# Nanobody variants against endoribonuclease YoeB

The target is endoribonuclease YoeB from an unclassified Synechococcus.

Target sequence: MWRLLFTKDAEKDMANLFSVAPSTRKKVLELLQTIQEDPRRPPYKALKGDLKGALSRRVNHKHRLVYEILPEEKLVKMIPALTHYGD

Starting nanobody sequence: QVQLQESGGGLVQPGGSLRLSCAASGFTVGDYEMSWVRQAPGEGREWVSYIDASGDDTMYADSVKGRFTIARDNVKNTLYLLMDSLKSDDTAVYYCARFELVPVSPDFSYAEFVWGQGTQVTVSS

All structures and binding effects described here are computed predictions, not measurements.

## Step 1: Ala111→Ile

The Ala111→Ile variant is predicted to bind far less strongly than its parent, the best design so far. In the binder's CDR3, Ala111 forms a backbone hydrogen bond with target Leu4 and rests against Leu4 and Phe6. The variant has no reliable bound model, but isoleucine may be too bulky for such closely paired backbones. Ala111 stays.

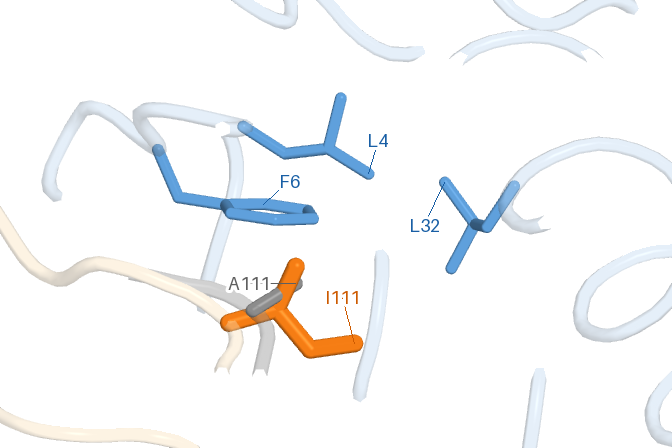
Ala111→Ile, with the old side chain in gray, the new one in orange, and target Leu4, Phe6 and Leu32 in blue. The close-ups each come from a single predicted structure, whose polar contacts are dashed; only those that persist from model to model count as bonds in the text.

## Step 2: Tyr110→Ala

With Tyr110→Ala on the binder, predicted affinity roughly matches the parent's. The CDR3 tyrosine covers target Arg3, Leu4, Leu5 and Leu75, whereas alanine only grazes the first three. Nearby contacts also lapse, including the backbone bond from binder Asp107 to target Lys8. The ring appears dispensable despite these losses, but the mutation is not adopted.

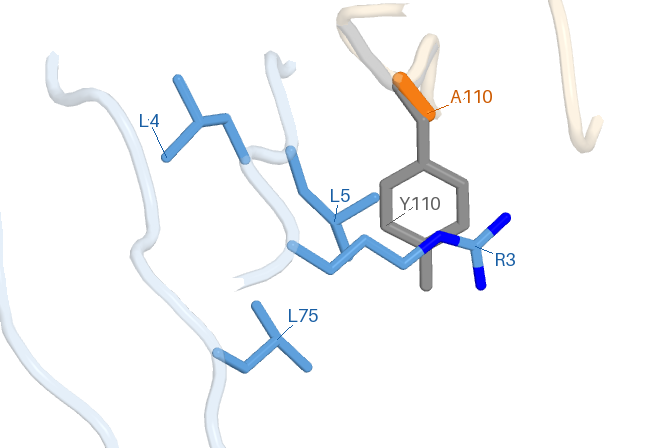
Tyr110→Ala beside target Arg3, Leu4, Leu5 and Leu75.

## Step 3: Tyr110→Arg/Ala111→Val

Set against the parent, Tyr110→Arg/Ala111→Val shows far inferior predicted binding. Both original residues lie along the target strand around Leu4, and the variant cannot be placed with confidence. Repulsion from target Arg3 or crowding by valine could contribute. Neither mutation is kept.

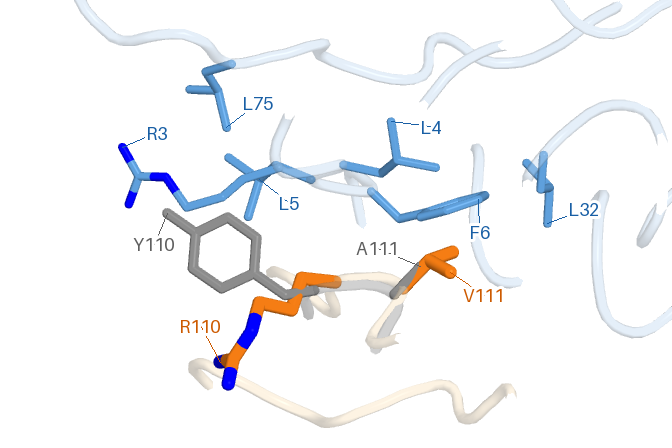
Tyr110→Arg/Ala111→Val with target Arg3 to Phe6, Leu32 and Leu75.

## Step 4: Glu33→Arg/Phe99→Tyr

The Glu33→Arg/Phe99→Tyr variant is expected to bind much more weakly and is dropped. In the parent, CDR1 Glu33 brushes target Arg25, while CDR3 Phe99 sits against target Phe18, Leu29 and Leu32. No dependable pose emerges for the variant. Placing like charges together or burying a hydroxyl among nonpolar residues could each be costly.

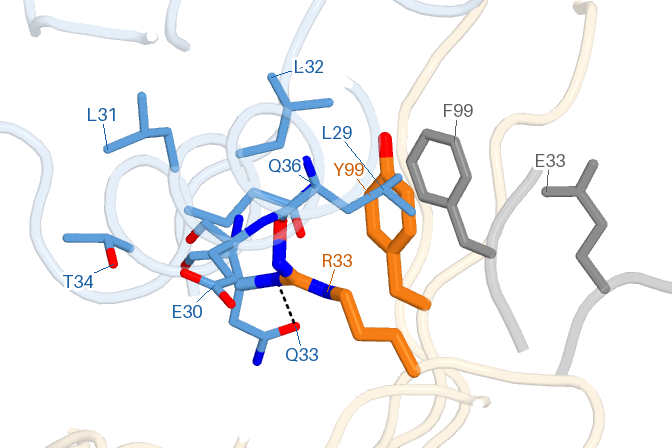
Glu33→Arg/Phe99→Tyr with target Leu29 to Thr34 and Gln36.

## Step 5: Ala111→Tyr

With Ala111→Tyr on the binder, predicted affinity falls sharply. The model gives no trustworthy complex, plausibly because an aromatic ring cannot fit where alanine's methyl meets target Leu4 and Phe6. The parent stands.

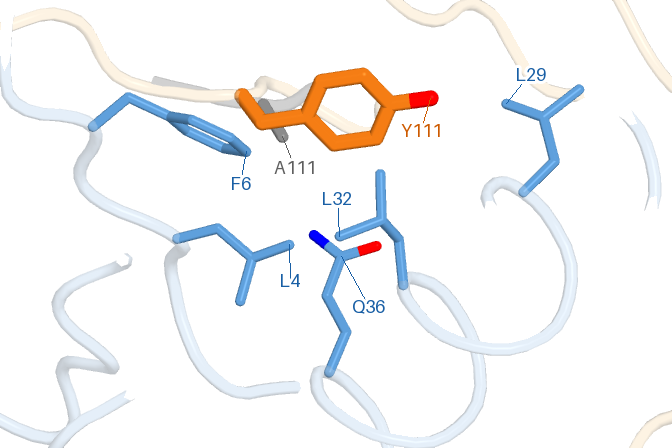
Ala111→Tyr among target Leu4, Phe6, Leu29, Leu32 and Gln36.

## Step 6: Ala111→Lys

Compared with the parent, Ala111→Lys is far inferior in computed binding and is discarded. Its placement is again uncertain. Lysine brings charge to nonpolar target Leu4 and Phe6, but the similar results with isoleucine and tyrosine suggest that size is the shared problem.

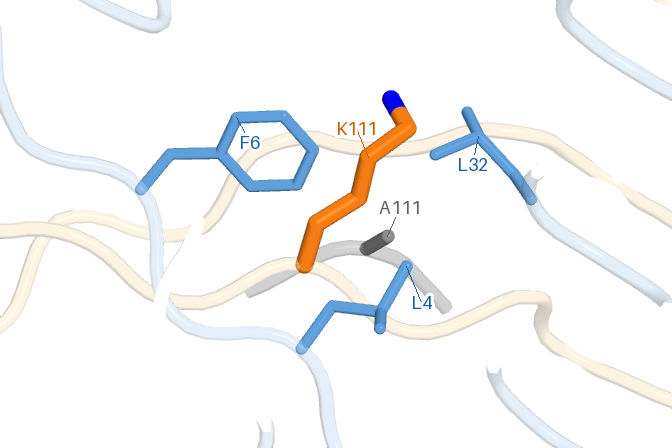
Ala111→Lys near target Leu4, Phe6 and Leu32.

## Step 7: Thr58→Ile/Glu100→Ser

The Thr58→Ile/Glu100→Ser variant is predicted to bind more strongly, and it becomes the parent. Neither position 58 in CDR2 nor position 100 in CDR3 touches the target consistently, before or after. The contacts do not explain the gain, and neither mutation can be credited alone.

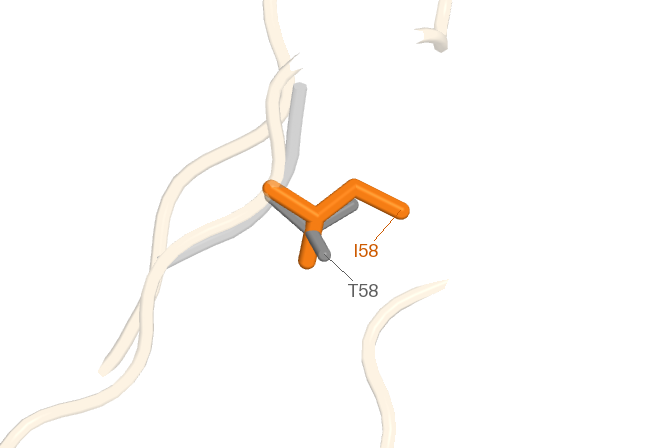
Thr58→Ile, with the old binder overlaid on the new pose and no target residue near enough to draw.

## Step 8: Asp107→Gly/Ser109→Gly

With Asp107→Gly/Ser109→Gly on the binder, expected affinity decreases greatly. In this parent's CDR3, Asp107 only skims target Phe6, Thr7 and Lys8, but Ser109 pairs with the backbone of target Phe6 and hydrogen-bonds to Glu11. The variant lacks a convincing pose. Losing the serine hydroxyl or making the loop too flexible may be responsible, and both mutations are rejected.

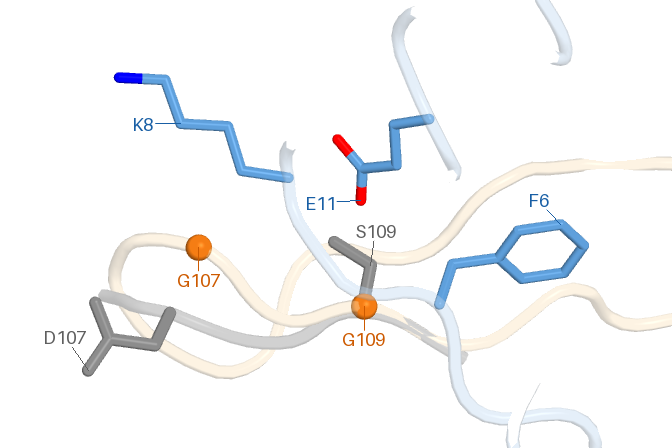
Asp107→Gly/Ser109→Gly alongside target Phe6, Lys8 and Glu11.

## Step 9: Asp57→Pro

Set against the parent, Asp57→Pro shows far superior predicted binding and is carried forward. CDR2 Asp57 has no lasting target contact, and proline only just reaches target Arg25. Elsewhere, binder Arg45 now meets target Gln33, binder Trp47 gains a backbone hydrogen bond to target Glu30, and binder Tyr50 bonds to the backbone of target Pro22. Binder Trp47 and Phe113 lose contact with target Lys26 and Leu29, respectively. Proline restricts backbone motion, so it may act indirectly by holding CDR2 in a favorable shape.

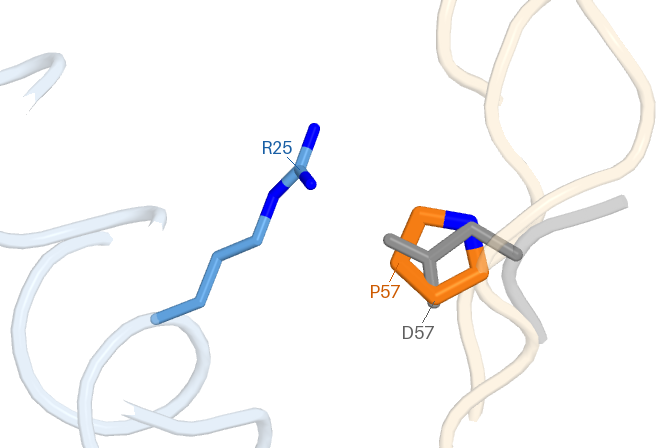
Asp57→Pro near target Arg25, with the old binder overlaid on the new pose.

## Step 10: Phe99→Glu/Pro106→Glu

The Phe99→Glu/Pro106→Glu variant is computed to bind far less strongly and is set aside. Binder Phe99 lies against target Met14, Phe18, Leu29 and Leu32, and the backbone of binder Pro106 hydrogen-bonds to target Lys8. No reliable complex is obtained for the variant. Burying a carboxylate in the hydrophobic patch is a likely penalty, though losing the proline may also matter.

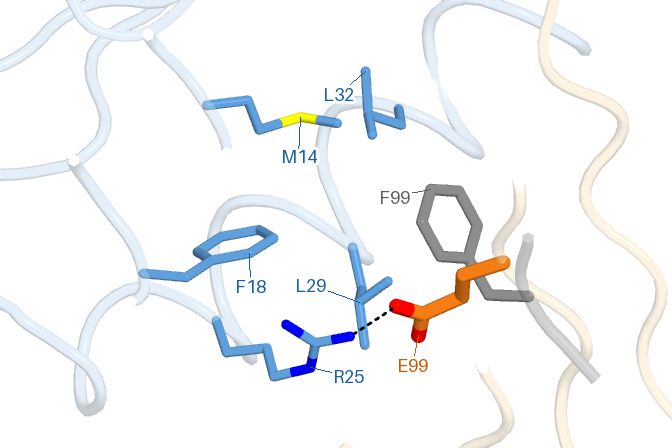
Phe99→Glu among target Met14, Phe18, Arg25, Leu29 and Leu32.

## Step 11: Phe113→Thr

With Phe113→Thr on the binder, computed affinity drops steeply. The CDR3 ring leans on Leu32 and Gln33 of the target helix, while threonine scarcely reaches target Gln36. Binder Tyr50 picks up target Leu29, but binder Arg45, Trp47 and Phe99 lose interactions with target Gln33, Glu30 and Met14, respectively. The large ring seems to brace the wider interface, and it stays.

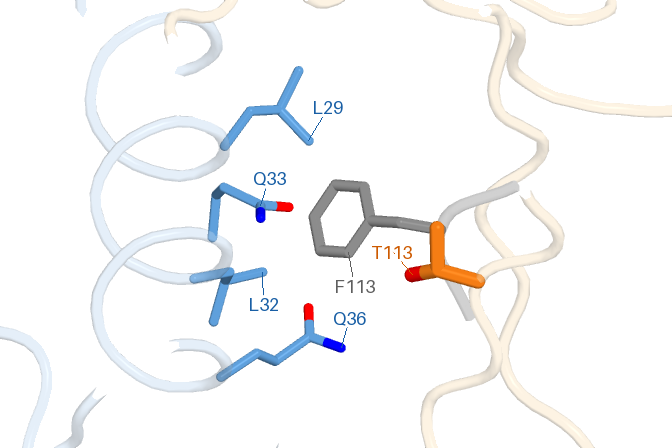
Phe113→Thr beside target Leu29, Leu32, Gln33 and Gln36.

## Step 12: Met59→Leu

Compared with the parent, Met59→Leu is far inferior in modelled binding. CDR2 Met59 spans target Pro22 and Lys26, whereas leucine holds only Pro22. The bond from binder Trp47 to target Glu30 disappears, although binder Arg45 gains a salt bridge with target Glu37. Methionine's longer, unbranched chain may follow this helix better, and it is retained.

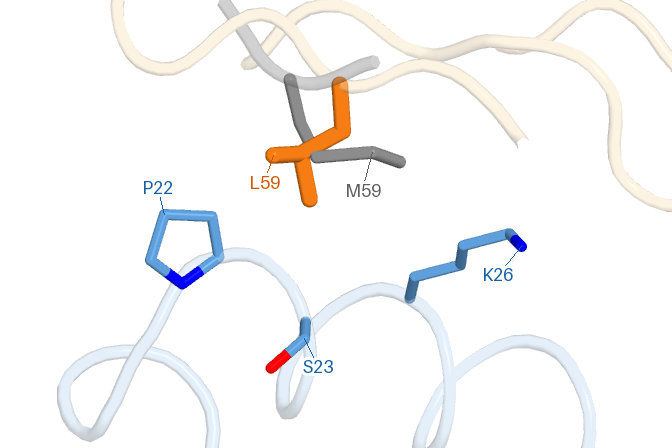
Met59→Leu next to target Pro22, Ser23 and Lys26.

## Step 13: Glu33→Leu

The Glu33→Leu variant is expected to bind about as strongly as the parent. It trades a salt bridge with target Arg25 for nonpolar contact with target Leu29. Binder Trp47 and Tyr50 also reach target Lys26, and binder Phe113 regains target Leu29. The added packing may offset the lost charge pair. Glu33 remains.

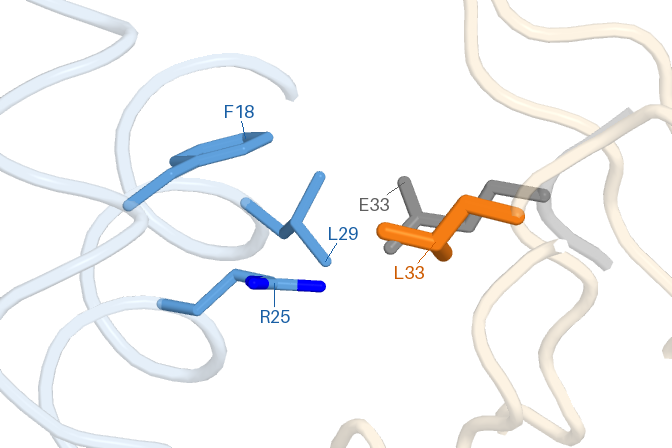
Glu33→Leu with target Phe18, Arg25 and Leu29.

## Step 14: Tyr110→Arg/Ala111→Val

With Tyr110→Arg/Ala111→Val on the current parent, predicted affinity decreases, and the pair is again rejected. This time a pose is resolved, in which valine preserves alanine's backbone bond and its contacts with target Leu4 and Phe6. Arginine gives up tyrosine's packing against target Arg3, Leu5 and Leu75, merely grazing Leu4 and Leu5. Binder Pro106 loses its bond to target Lys8, and binder Phe108 leaves target Leu5. Valine apparently can fit, but either mutation could be disturbing the loop.

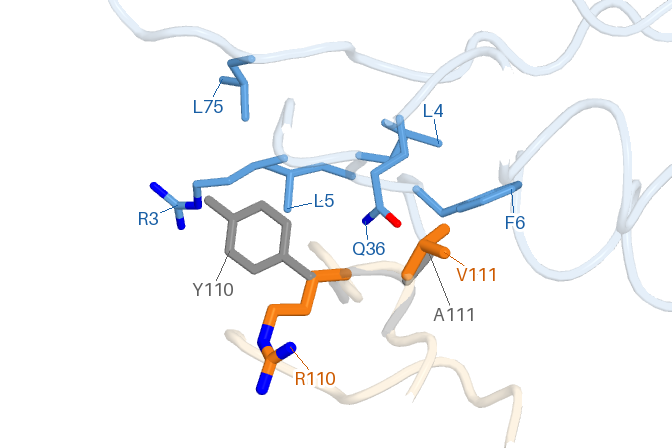
Tyr110→Arg/Ala111→Val with target Arg3 to Phe6, Gln36 and Leu75.

## Step 15: Phe99→Ile

Set against the parent, Phe99→Ile shows far inferior predicted binding. Of target Met14, Phe18, Leu29 and Leu32, isoleucine retains only Leu29. Binder Leu101 also loses target Met14, and the hydrogen bonds from binder Trp47 and Tyr50 lapse, while binder Phe113 gains target Gln36. Hydrophobicity alone appears insufficient without the ring's reach. Phe99 is kept.

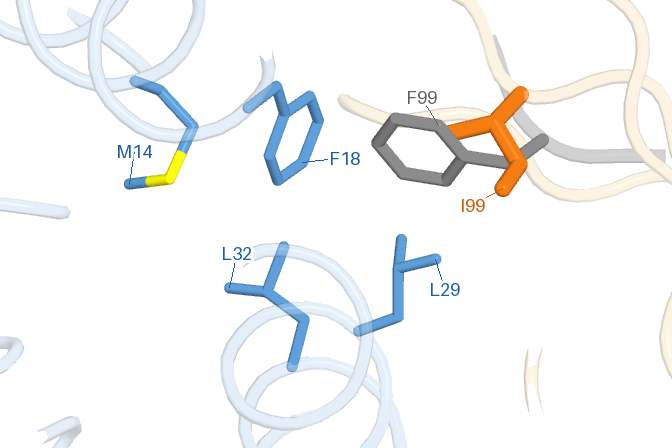
Phe99→Ile among target Met14, Phe18, Leu29 and Leu32.

## Step 16: Tyr50→Ile

The Tyr50→Ile variant is predicted to bind more strongly and is adopted. Isoleucine maintains this CDR2 position's contact with target Arg25 but cannot hydrogen-bond to the backbone of target Pro22. Binder Glu46 now rests against target Lys26, and binder Ile58 against target Arg25. The smaller side chain may let its neighbors settle closer to the helix.

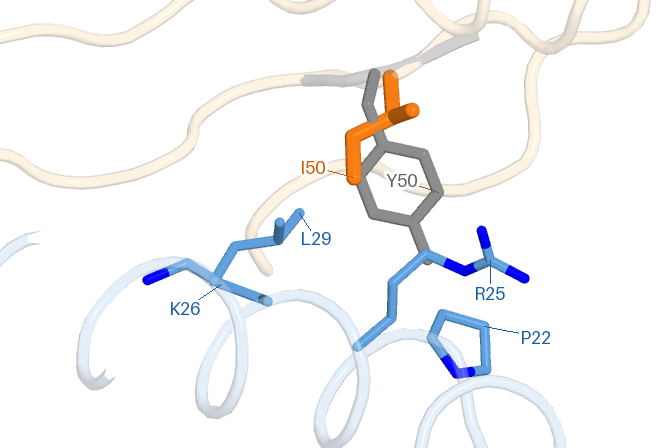
Tyr50→Ile beside target Pro22, Arg25, Lys26 and Leu29.

## Tyr50→Ile/Asp57→Pro/Thr58→Ile/Glu100→Ser

The best design combines these four mutations. It has a confidently modelled interface and is predicted to bind far better than the starting nanobody.

Final sequence: QVQLQESGGGLVQPGGSLRLSCAASGFTVGDYEMSWVRQAPGEGREWVSIIDASGDPIMYADSVKGRFTIARDNVKNTLYLLMDSLKSDDTAVYYCARFSLVPVSPDFSYAEFVWGQGTQVTVSS

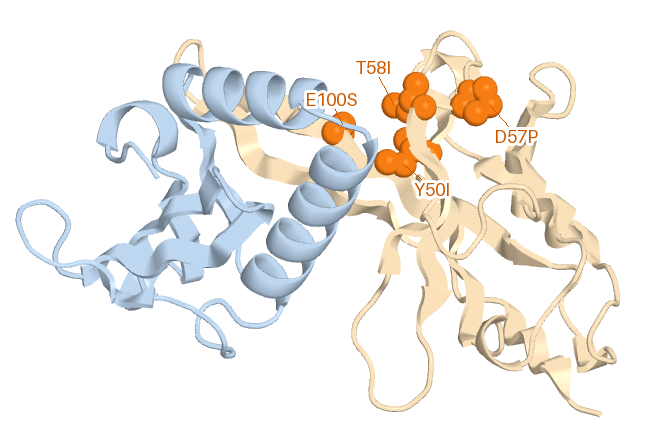
The final complex, with the target in pale blue, the binder in pale orange and side chains that differ from the start as orange spheres.

The predictions favor a binder whose CDR3 pairs with the target's N-terminal strand, with Asp107, Ser109 and Ala111 bonding to the backbones of target Lys8, Phe6 and Leu4. Binder position 111 is best kept small, avoiding isoleucine, tyrosine and lysine. Paired glycines at 107 and 109 are also disfavored, whereas the ring at 110 can be removed at little predicted cost.

On the target's helices, the models favor phenylalanine at binder positions 99 and 113 and methionine at 59, where every shorter replacement tested alone fares much worse. Position 33 accepts either glutamate or leucine. CDR2 does better with a rigid proline at 57 and a compact, nonpolar isoleucine at 50, while Ile58 and Ser100 are supported only as a pair. Overall, the predictions favor preserving the strand pairing and broad hydrophobic contacts while adjusting the residues around them.